# Reading a nanobody interface with a HigA antidote protein

Our target was an addiction module antidote protein of the HigA family, from Hyphomicrobiales: MTVSKLPAIHPGEILQELYLEPLDMTPYALAKHINVPRTRVERIISEKTGITTDTAMRLAKFFKTAPEFWLNLQNAYDIKIAARVMENDLAQIKELEPA

Our starting binder was a nanobody of 126 residues: QVQLVETGGGLVQPGGSLRLSCTASGFSLSNASSRWVRQAPGKGLEWLSGINPLTDLTTYADSVKGRFTISRDNAKNTLYLQMNSLQPDDTAVYFCAALELLRASSGRLSWAKDYWGQGTQVTVSS

Here is the predicted structure of the unmutated complex.
């Protein structure tokens, strides 16, 4: 697995920059619009938690994105983080040799 | 083939100015969240400025607000950073980065790809 040394982009950063900031929308207001607890949105924006499928579906409906947009951002973030954390563990795994 | 190529770095005296350029190939900057990031010696990455591709609004980190100006020329597919009033603590490698937004056939955002340039050195020293 080849992993870029570049920074991992958390989906909360994308939500903040592409949507909340331009709309002058607070995390509280977003939480009200998508019917979730305020703390769920706050933790995503502060990058304490990721975007679950439930949250992705709600964001997709509200912002008119595909649900996959949010889930793909989360997966990309998770892979970059895991590759850094697991670098030594992955180095111990031999690639499958052709038969 | 996707590339971001920064130019315009160099040595400048305190109080001086530089303009960095970042030319994209393989995708359009008008469809990307474009940004400048720097890394000072022995430090982590610091986001400086960005352009929202949906609204064209620009944002700045407090550390550079009023001194740096981000802009984009879509015809040249080039992102710029005008840096004024440079000081020694602005010494860093400056990176151009872009998050290309991709849409499904419905027109809805469905994927994004993150690209980074190689960086250009800026040194502020008397």
């Amino acid at each position: 697995m080849t992993v870029s040394k570049l920074p991992a982009i958390h989906p909360g950063e994308i939500l903040q920059e592409l949507y909340l900031e331009p709309l002058d929308m607070t995390p509280y207001a977003l939480a009200k619009h998508i019917n979730v607890p305020r703390t769920r949105v706050e933790r995503i924006i502060s990058e304490k938690t990721g975007i679950t499928t439930d949250t992705a579906m709600r964001l997709a409906k509200f912002f008119k994105t595909a649900p996959e947009f949010w889930l793909n951002l989360q997966n990309a973030y998770d892979i970059k983080i895991a590759a850094r954390v697991m670098e030594n563990d992955l180095a111990q795994i031999k690639e499958l040799e052709p038969a | 083939q996707v590339q971001l190529v920064e130019t315009g770095g160099g040595l400048v005296q305190p109080g001086g100015s530089l303009r960095l350029s970042c030319t994209a190939s393989g995708f359009s900057l008008s469809n990307a969240s474009s940004r400048w990031v720097r890394q000072a010696p022995g430090k982590g990455l610091e986001w400086l400025s960005g352009i929202n591709p949906l609204t064209d609004l620009t944002t700045y980190a407090d550390s550079v607000k009023g001194r740096f100006t981000i802009s984009r020329d879509n015809a040249k597919n080039t992102l710029y950073l005008q840096m004024n009033s440079l000081q020694p603590d602005d010494t860093a490698v400056y990176f151009c980065a872009a998050l290309e937004l991709l849409r499904a056939s419905s027109g809805r955002l469905s994927w994004a790809k993150d690209y980074w340039g190689q960086g250009t050195q800026v040194t502020v020293s008397s």

The site spanned helices and loops of the target. The binder's CDR2 lay against target Glu17, Leu18, Tyr19 and Pro22. Its CDR3 covered target Ile9, Ile14, Leu18, the Lys64 to Ala66 loop, Phe69 and Asn72, and reached Lys80, while its framework met target Leu6 and Pro7. Numbering runs sequentially along each chain and follows no antibody scheme.

All the structures and binding effects here were computed, and none was measured. Each step mutated the best design so far, the baseline, and was compared with it.

## 1. Position 52

Lysine in place of Asn52 rendered the binder far less potent in predicted binding. In CDR2, Asn52 had hydrogen-bonded to the backbone of target Glu17 and Leu18 and rested against Leu18. The variant could not be placed reliably, perhaps because those bonds depended on the geometry of a short amide.

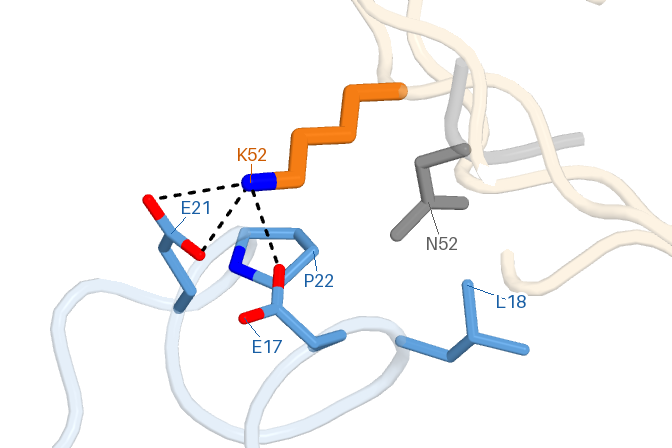
Lysine in place of Asn52, with the old side chain gray, the new one orange, and target Glu17, Leu18, Glu21 and Pro22 blue. These views use one predicted model apiece and draw its polar contacts as dashes; the text counts only contacts that most of the models share.

## 2. Position 110

With methionine in place of Ser110, the binder was predicted to bind more tightly. This CDR3 position kept its backbone hydrogen bond to target Asn72, added one to the backbone of Phe69, and now leaned on Ala66 and Glu68. The longer, nonpolar side chain may have helped seat the loop. Met110 joined the baseline.

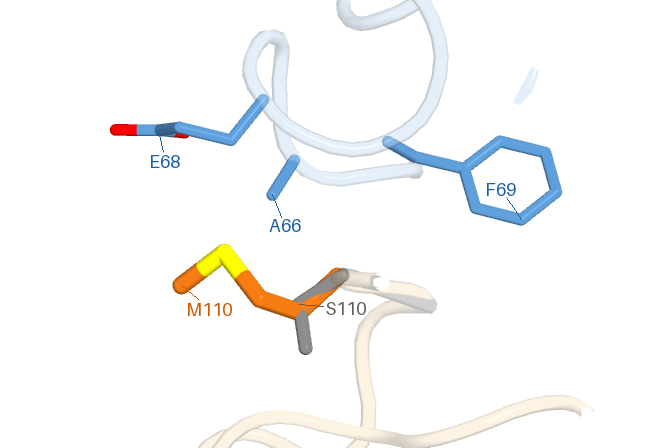
Methionine in place of Ser110, beside target Ala66, Glu68 and Phe69.

## 3. Positions 52 and 110

The outcome of valine in place of Asn52, with histidine in place of Met110, was a large predicted loss of binding. No dependable complex emerged. Valine's side chain could not supply the hydrogen bond to target Glu17, and histidine may have fitted poorly against target Ala66 and Glu68. Either could have been responsible.

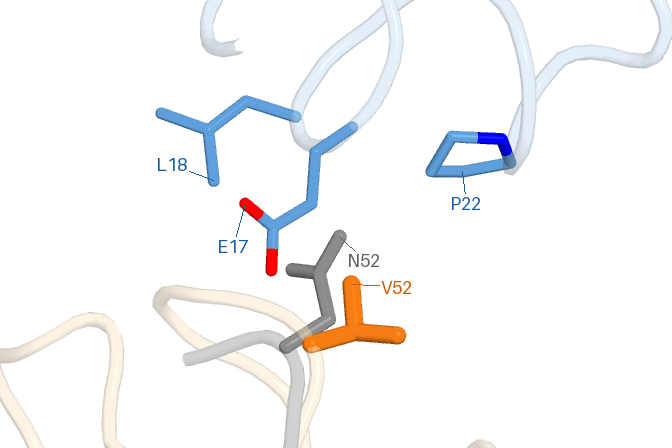
Valine in place of Asn52, overlaid on the baseline pose near target Glu17, Leu18 and Pro22.

## 4. Positions 108 and 112

So here was the deal with phenylalanine in place of Arg108 and glutamate in place of Ala112: modelled binding was far worse, with no clear placement. Within CDR3, Arg108 had lain along target Lys64 and Thr65, hydrogen-bonding to the Lys64 backbone, while Ala112 had grazed target Phe69 and Leu73. Losing that bond, or putting a charge beside those hydrophobic residues, could explain it.

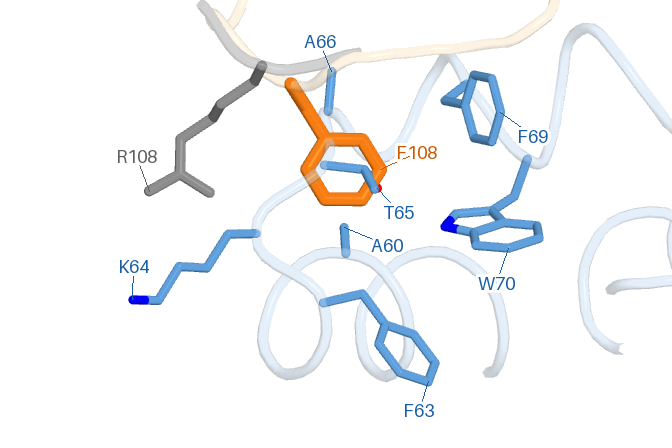
Phenylalanine in place of Arg108, overlaid on the baseline pose near target Phe63, Lys64 and Thr65.

## 5. Positions 52 and 109

The next mutant carried methionine in place of Asn52 and threonine in place of Leu109; predicted binding diminished sharply. Leu109, in CDR3, had nestled against target Thr65 and Phe69 and shared a backbone hydrogen bond with Ala66. The pair removed both an amide and some hydrophobic surface, and the uncertain structure could not tell us which mattered.

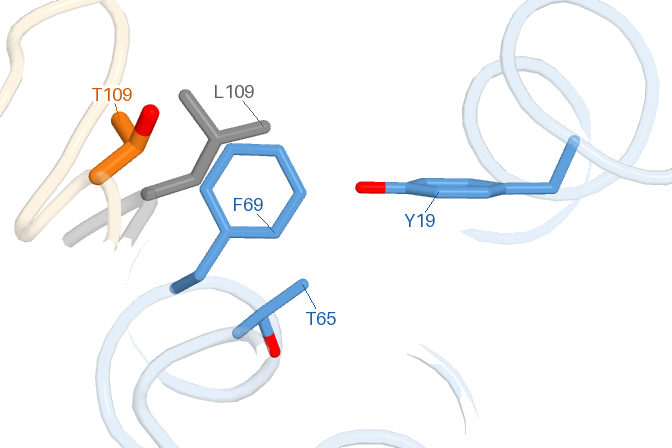
Threonine in place of Leu109, overlaid on the baseline pose near target Tyr19, Thr65 and Phe69.

## 6. Position 52

As for histidine in place of Asn52, predicted affinity fell far below the baseline's, and the binder found no convincing position. Histidine can donate a hydrogen bond, but its ring probably could not present one to the target's Glu17 backbone as asparagine had. Polarity alone seemed insufficient.

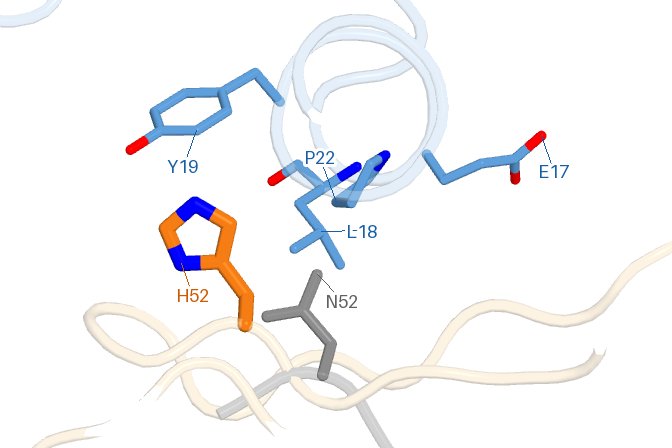
Histidine in place of Asn52, beside target Glu17, Leu18, Tyr19 and Pro22.

## 7. Positions 99 and 109

Valine in place of Leu99, with isoleucine in place of Leu109, made the binder far less potent in the prediction. These CDR3 leucines had covered target Ile14 and target Thr65 and Phe69, respectively. Both replacements were hydrophobic but branched closer to the backbone, so shape may have mattered at one or both sites, though no trustworthy structure showed how.

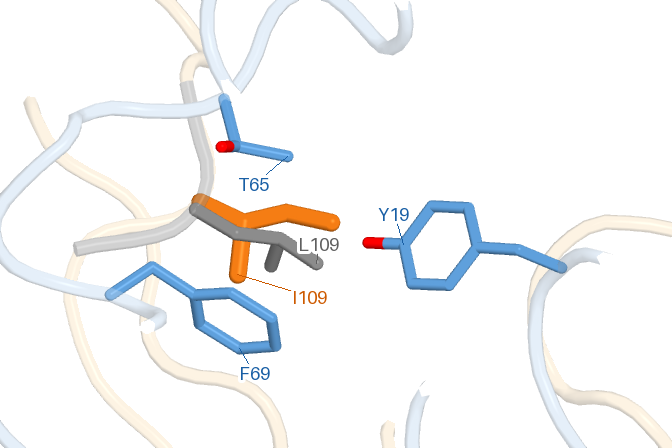
Isoleucine in place of Leu109, beside target Tyr19, Thr65 and Phe69.

## 8. Position 109

With tryptophan in place of Leu109, the binder was expected to bind far less tightly. Its placement was unresolved, but this time the loss belonged to position 109 alone. The bulky ring probably did not fit where leucine had met target Thr65 and Phe69.

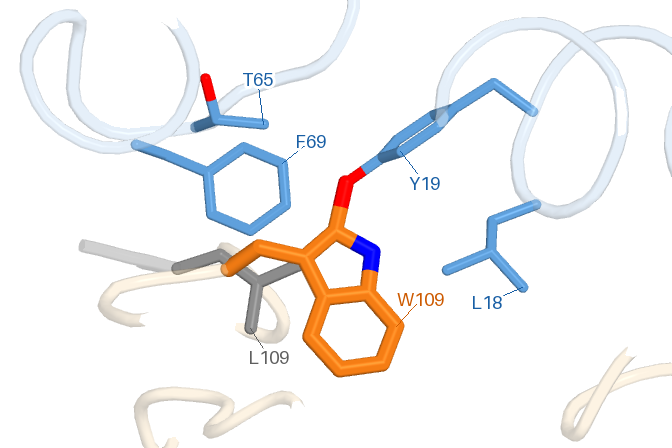
Tryptophan in place of Leu109, beside target Leu18, Tyr19, Thr65 and Phe69.

## 9. Positions 35 and 114

The outcome of methionine in place of Arg35 and valine in place of Asp114 was a steep loss of computed binding. Arg35, in CDR1, had only brushed target Ile9, while Asp114, in CDR3, had rested on it. Nonpolar replacements might have seemed suitable there, yet no credible complex formed. These contacts did not explain the loss.

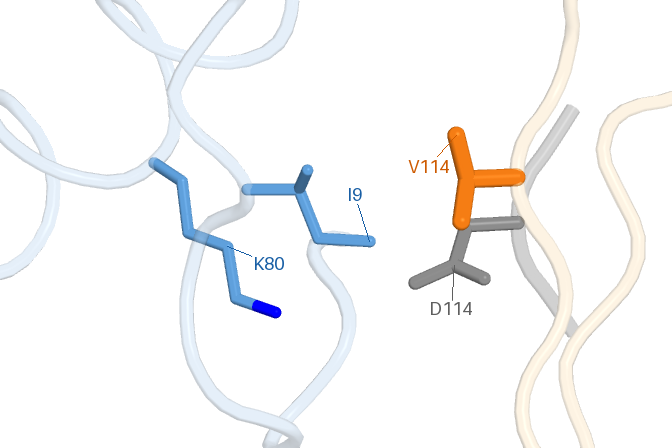
Valine in place of Asp114, beside target Ile9 and Lys80.

## 10. Positions 35 and 109

Here was the story with aspartate in place of Arg35 and lysine in place of Leu109: predicted binding was much worse, and the arrangement uncertain. One mutation reversed a charge near target Ile9, and the other put a charge where leucine had covered target Phe69. Either could have been costly beside nonpolar surface.

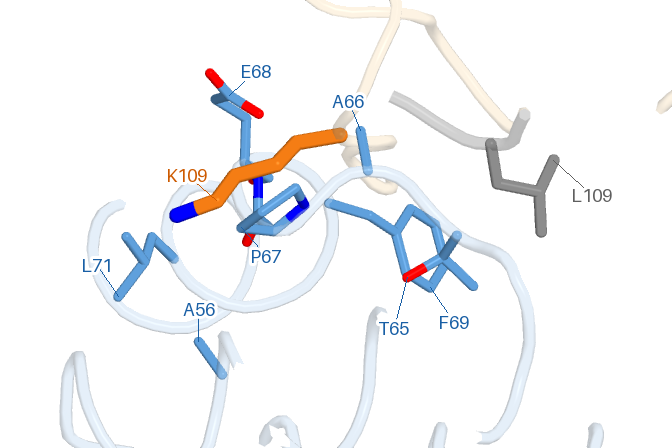
Lysine in place of Leu109, overlaid on the baseline pose near target Thr65, Ala66, Glu68 and Phe69.

## 11. Positions 35 and 109

This mutant had serine in place of Arg35 and aspartate in place of Leu109; modelled binding dropped greatly, leaving no reliable pose. Burying a carboxylate against target Phe69 would probably be unfavorable, although the change near target Ile9 may also have contributed.

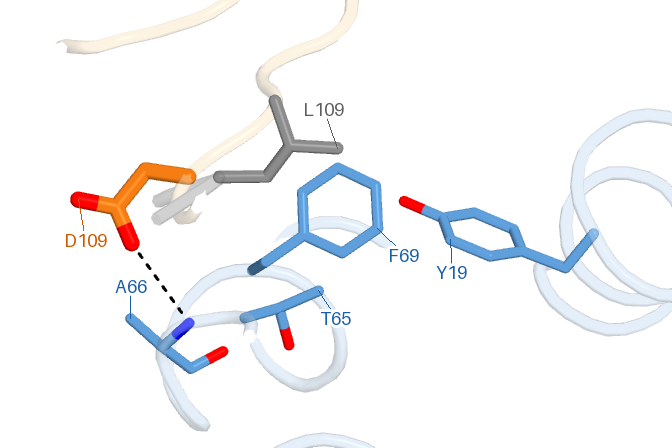
Aspartate in place of Leu109, beside target Tyr19, Thr65, Ala66 and Phe69.

## 12. Position 111

For asparagine in place of Trp111, predicted affinity improved over the baseline. Old and new CDR3 residues both sat against target Asn72, so the contacts offered no clear reason. A compact amide may simply have suited that polar neighbor better than a large ring. Asn111 was carried forward alongside Met110.

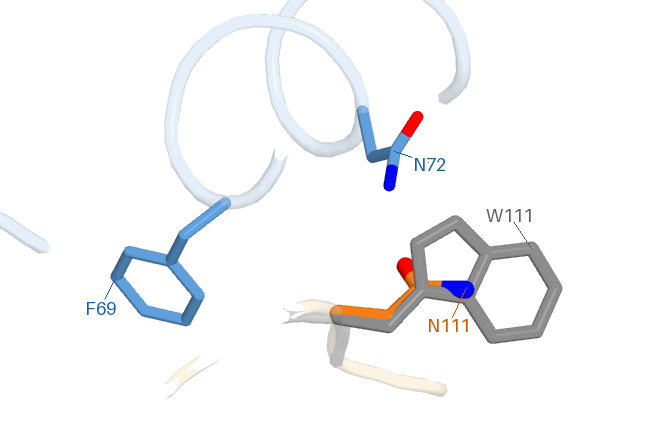
Asparagine in place of Trp111, beside target Phe69 and Asn72.

## 13. Position 111

Serine in place of Asn111 left the binder far less potent in predicted binding. Serine still touched target Asn72. Elsewhere, binder Asp114 gained a salt bridge to target Lys80, while binder Leu101 lost contact with target Leu18. Perhaps the loop had settled differently; being small and polar was evidently not enough.

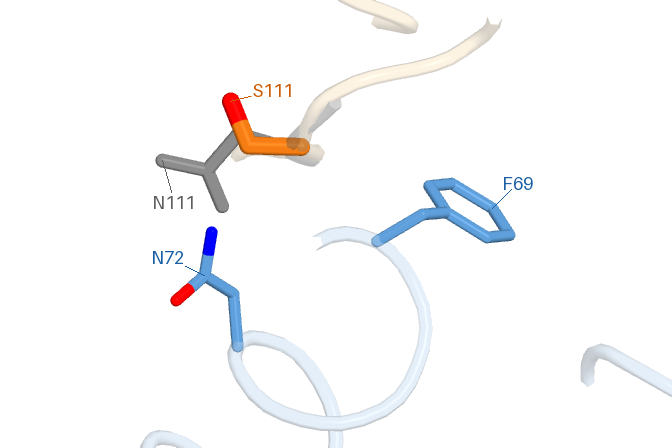
Serine in place of Asn111, beside target Phe69 and Asn72.

## 14. Position 57

With threonine in place of Leu57, the binder was predicted to hold the target less tightly. This CDR2 leucine had touched target Pro22 in the starting design, but had no persistent contact in the current baseline. Neither did threonine, so direct contacts left the result unexplained.

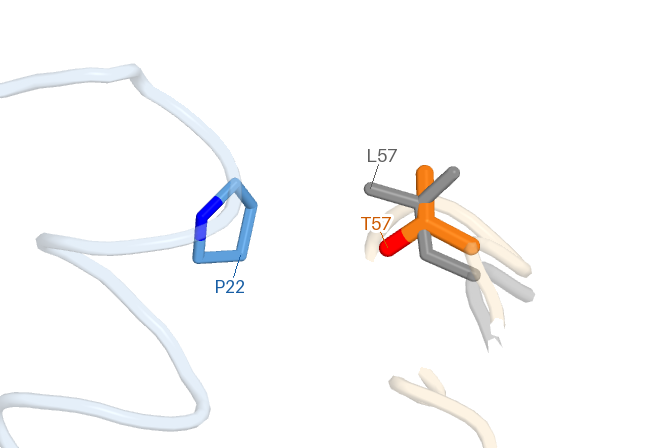
Threonine in place of Leu57, shown with target Pro22.

## 15. Positions 53 and 114

The outcome of leucine in place of Pro53 and phenylalanine in place of Asp114 was a loss of predicted binding. Position 53, in CDR2, let go of target Leu18, position 114 stayed on target Ile9, and the binder shifted. Its Arg35 gained salt bridges to target Glu13 and Glu17, and its Asn52 a hydrogen bond to the Leu18 backbone, while its Ser33 lost one to Glu17. The new polar contacts apparently did not compensate.

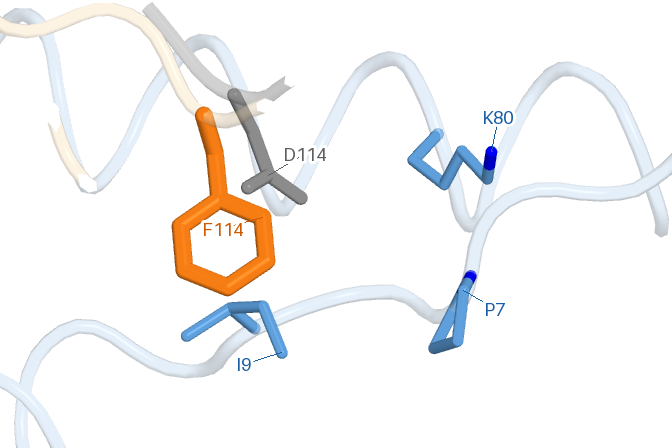
Phenylalanine in place of Asp114, beside target Pro7, Ile9 and Lys80.

## 16. Positions 101 and 109

So here was the deal with valine in place of Leu101 and phenylalanine in place of Leu109: computed binding was far worse, without a settled pose. In CDR3, Leu101 had bridged target Leu18 and Phe69. Valine may have fallen short of them, or phenylalanine may have crowded target Thr65 and Phe69.

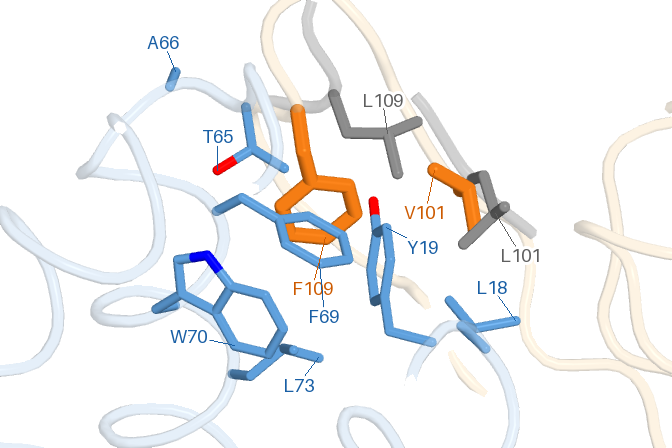
Valine in place of Leu101 and phenylalanine in place of Leu109, overlaid on the baseline pose near target Leu18, Thr65 and Phe69.

## 17. Positions 104 and 110

This mutant combined asparagine in place of Ala104 with serine in place of Met110; predicted binding was enhanced. In CDR3, Asn104 just grazed target Ala66, where alanine had made no lasting contact. Ser110 gave up methionine's packing against target Ala66 and Glu68 but kept the backbone hydrogen bonds to Phe69 and Asn72. The contacts did not clearly explain the gain, and neither mutation could be credited alone. Both were kept.

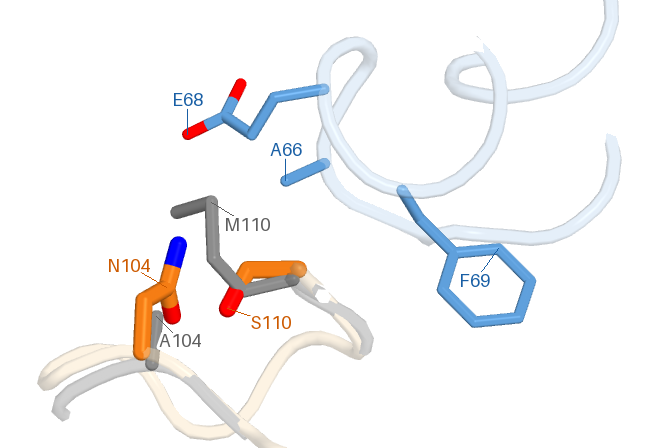
Asparagine in place of Ala104 and serine in place of Met110, beside target Ala66, Glu68 and Phe69.

## The resulting design

The design from step 17 ranked best overall: QVQLVETGGGLVQPGGSLRLSCTASGFSLSNASSRWVRQAPGKGLEWLSGINPLTDLTTYADSVKGRFTISRDNAKNTLYLQMNSLQPDDTAVYFCAALELLRNSSGRLSNAKDYWGQGTQVTVSS

With position 110 back at serine, it differed from the start only by Asn104 and Asn111. Its predicted binding was far better than the start's, and its interface was modelled with moderate confidence.

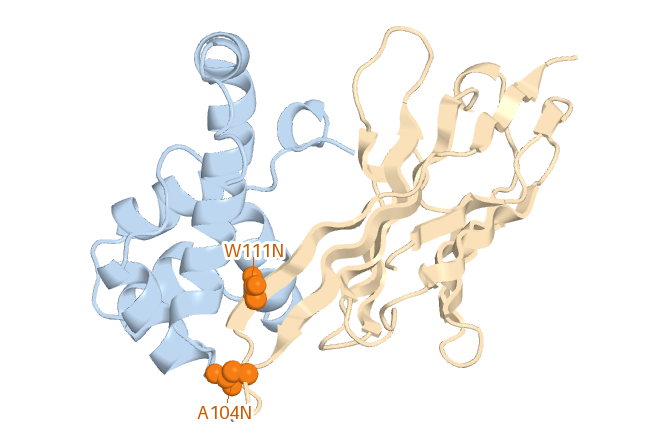
The whole final complex, with the target pale blue, the binder pale orange, and binder Asn104 and Asn111 as orange spheres.

## What this target wanted

The predictions favored binder leucines at 99, 101 and 109, covering target Ile14, Leu18, Thr65 and Phe69. Every variant that replaced one fared far worse, although only tryptophan at 109 was tested alone. Around them, binder Pro53 and Leu54 met target Leu18, binder Asp114 met target Ile9, and framework Leu45 and Trp116 met target Pro7.

They also favored precisely placed hydrogen bonds to the target's backbone, from binder Asn52 to Glu17, from binder Arg108 to Lys64, and from the main chain at binder 109 and 110 to Ala66 and Phe69. Position 110 accommodated methionine or serine, the latter ranking best in company with Asn104 and Asn111. At 111, facing target Asn72, asparagine outranked both tryptophan and serine.

The predictions argued against replacing Asn52, against bulk or charge at 109, and against trading away contact with target Leu18, even when new salt bridges appeared in return.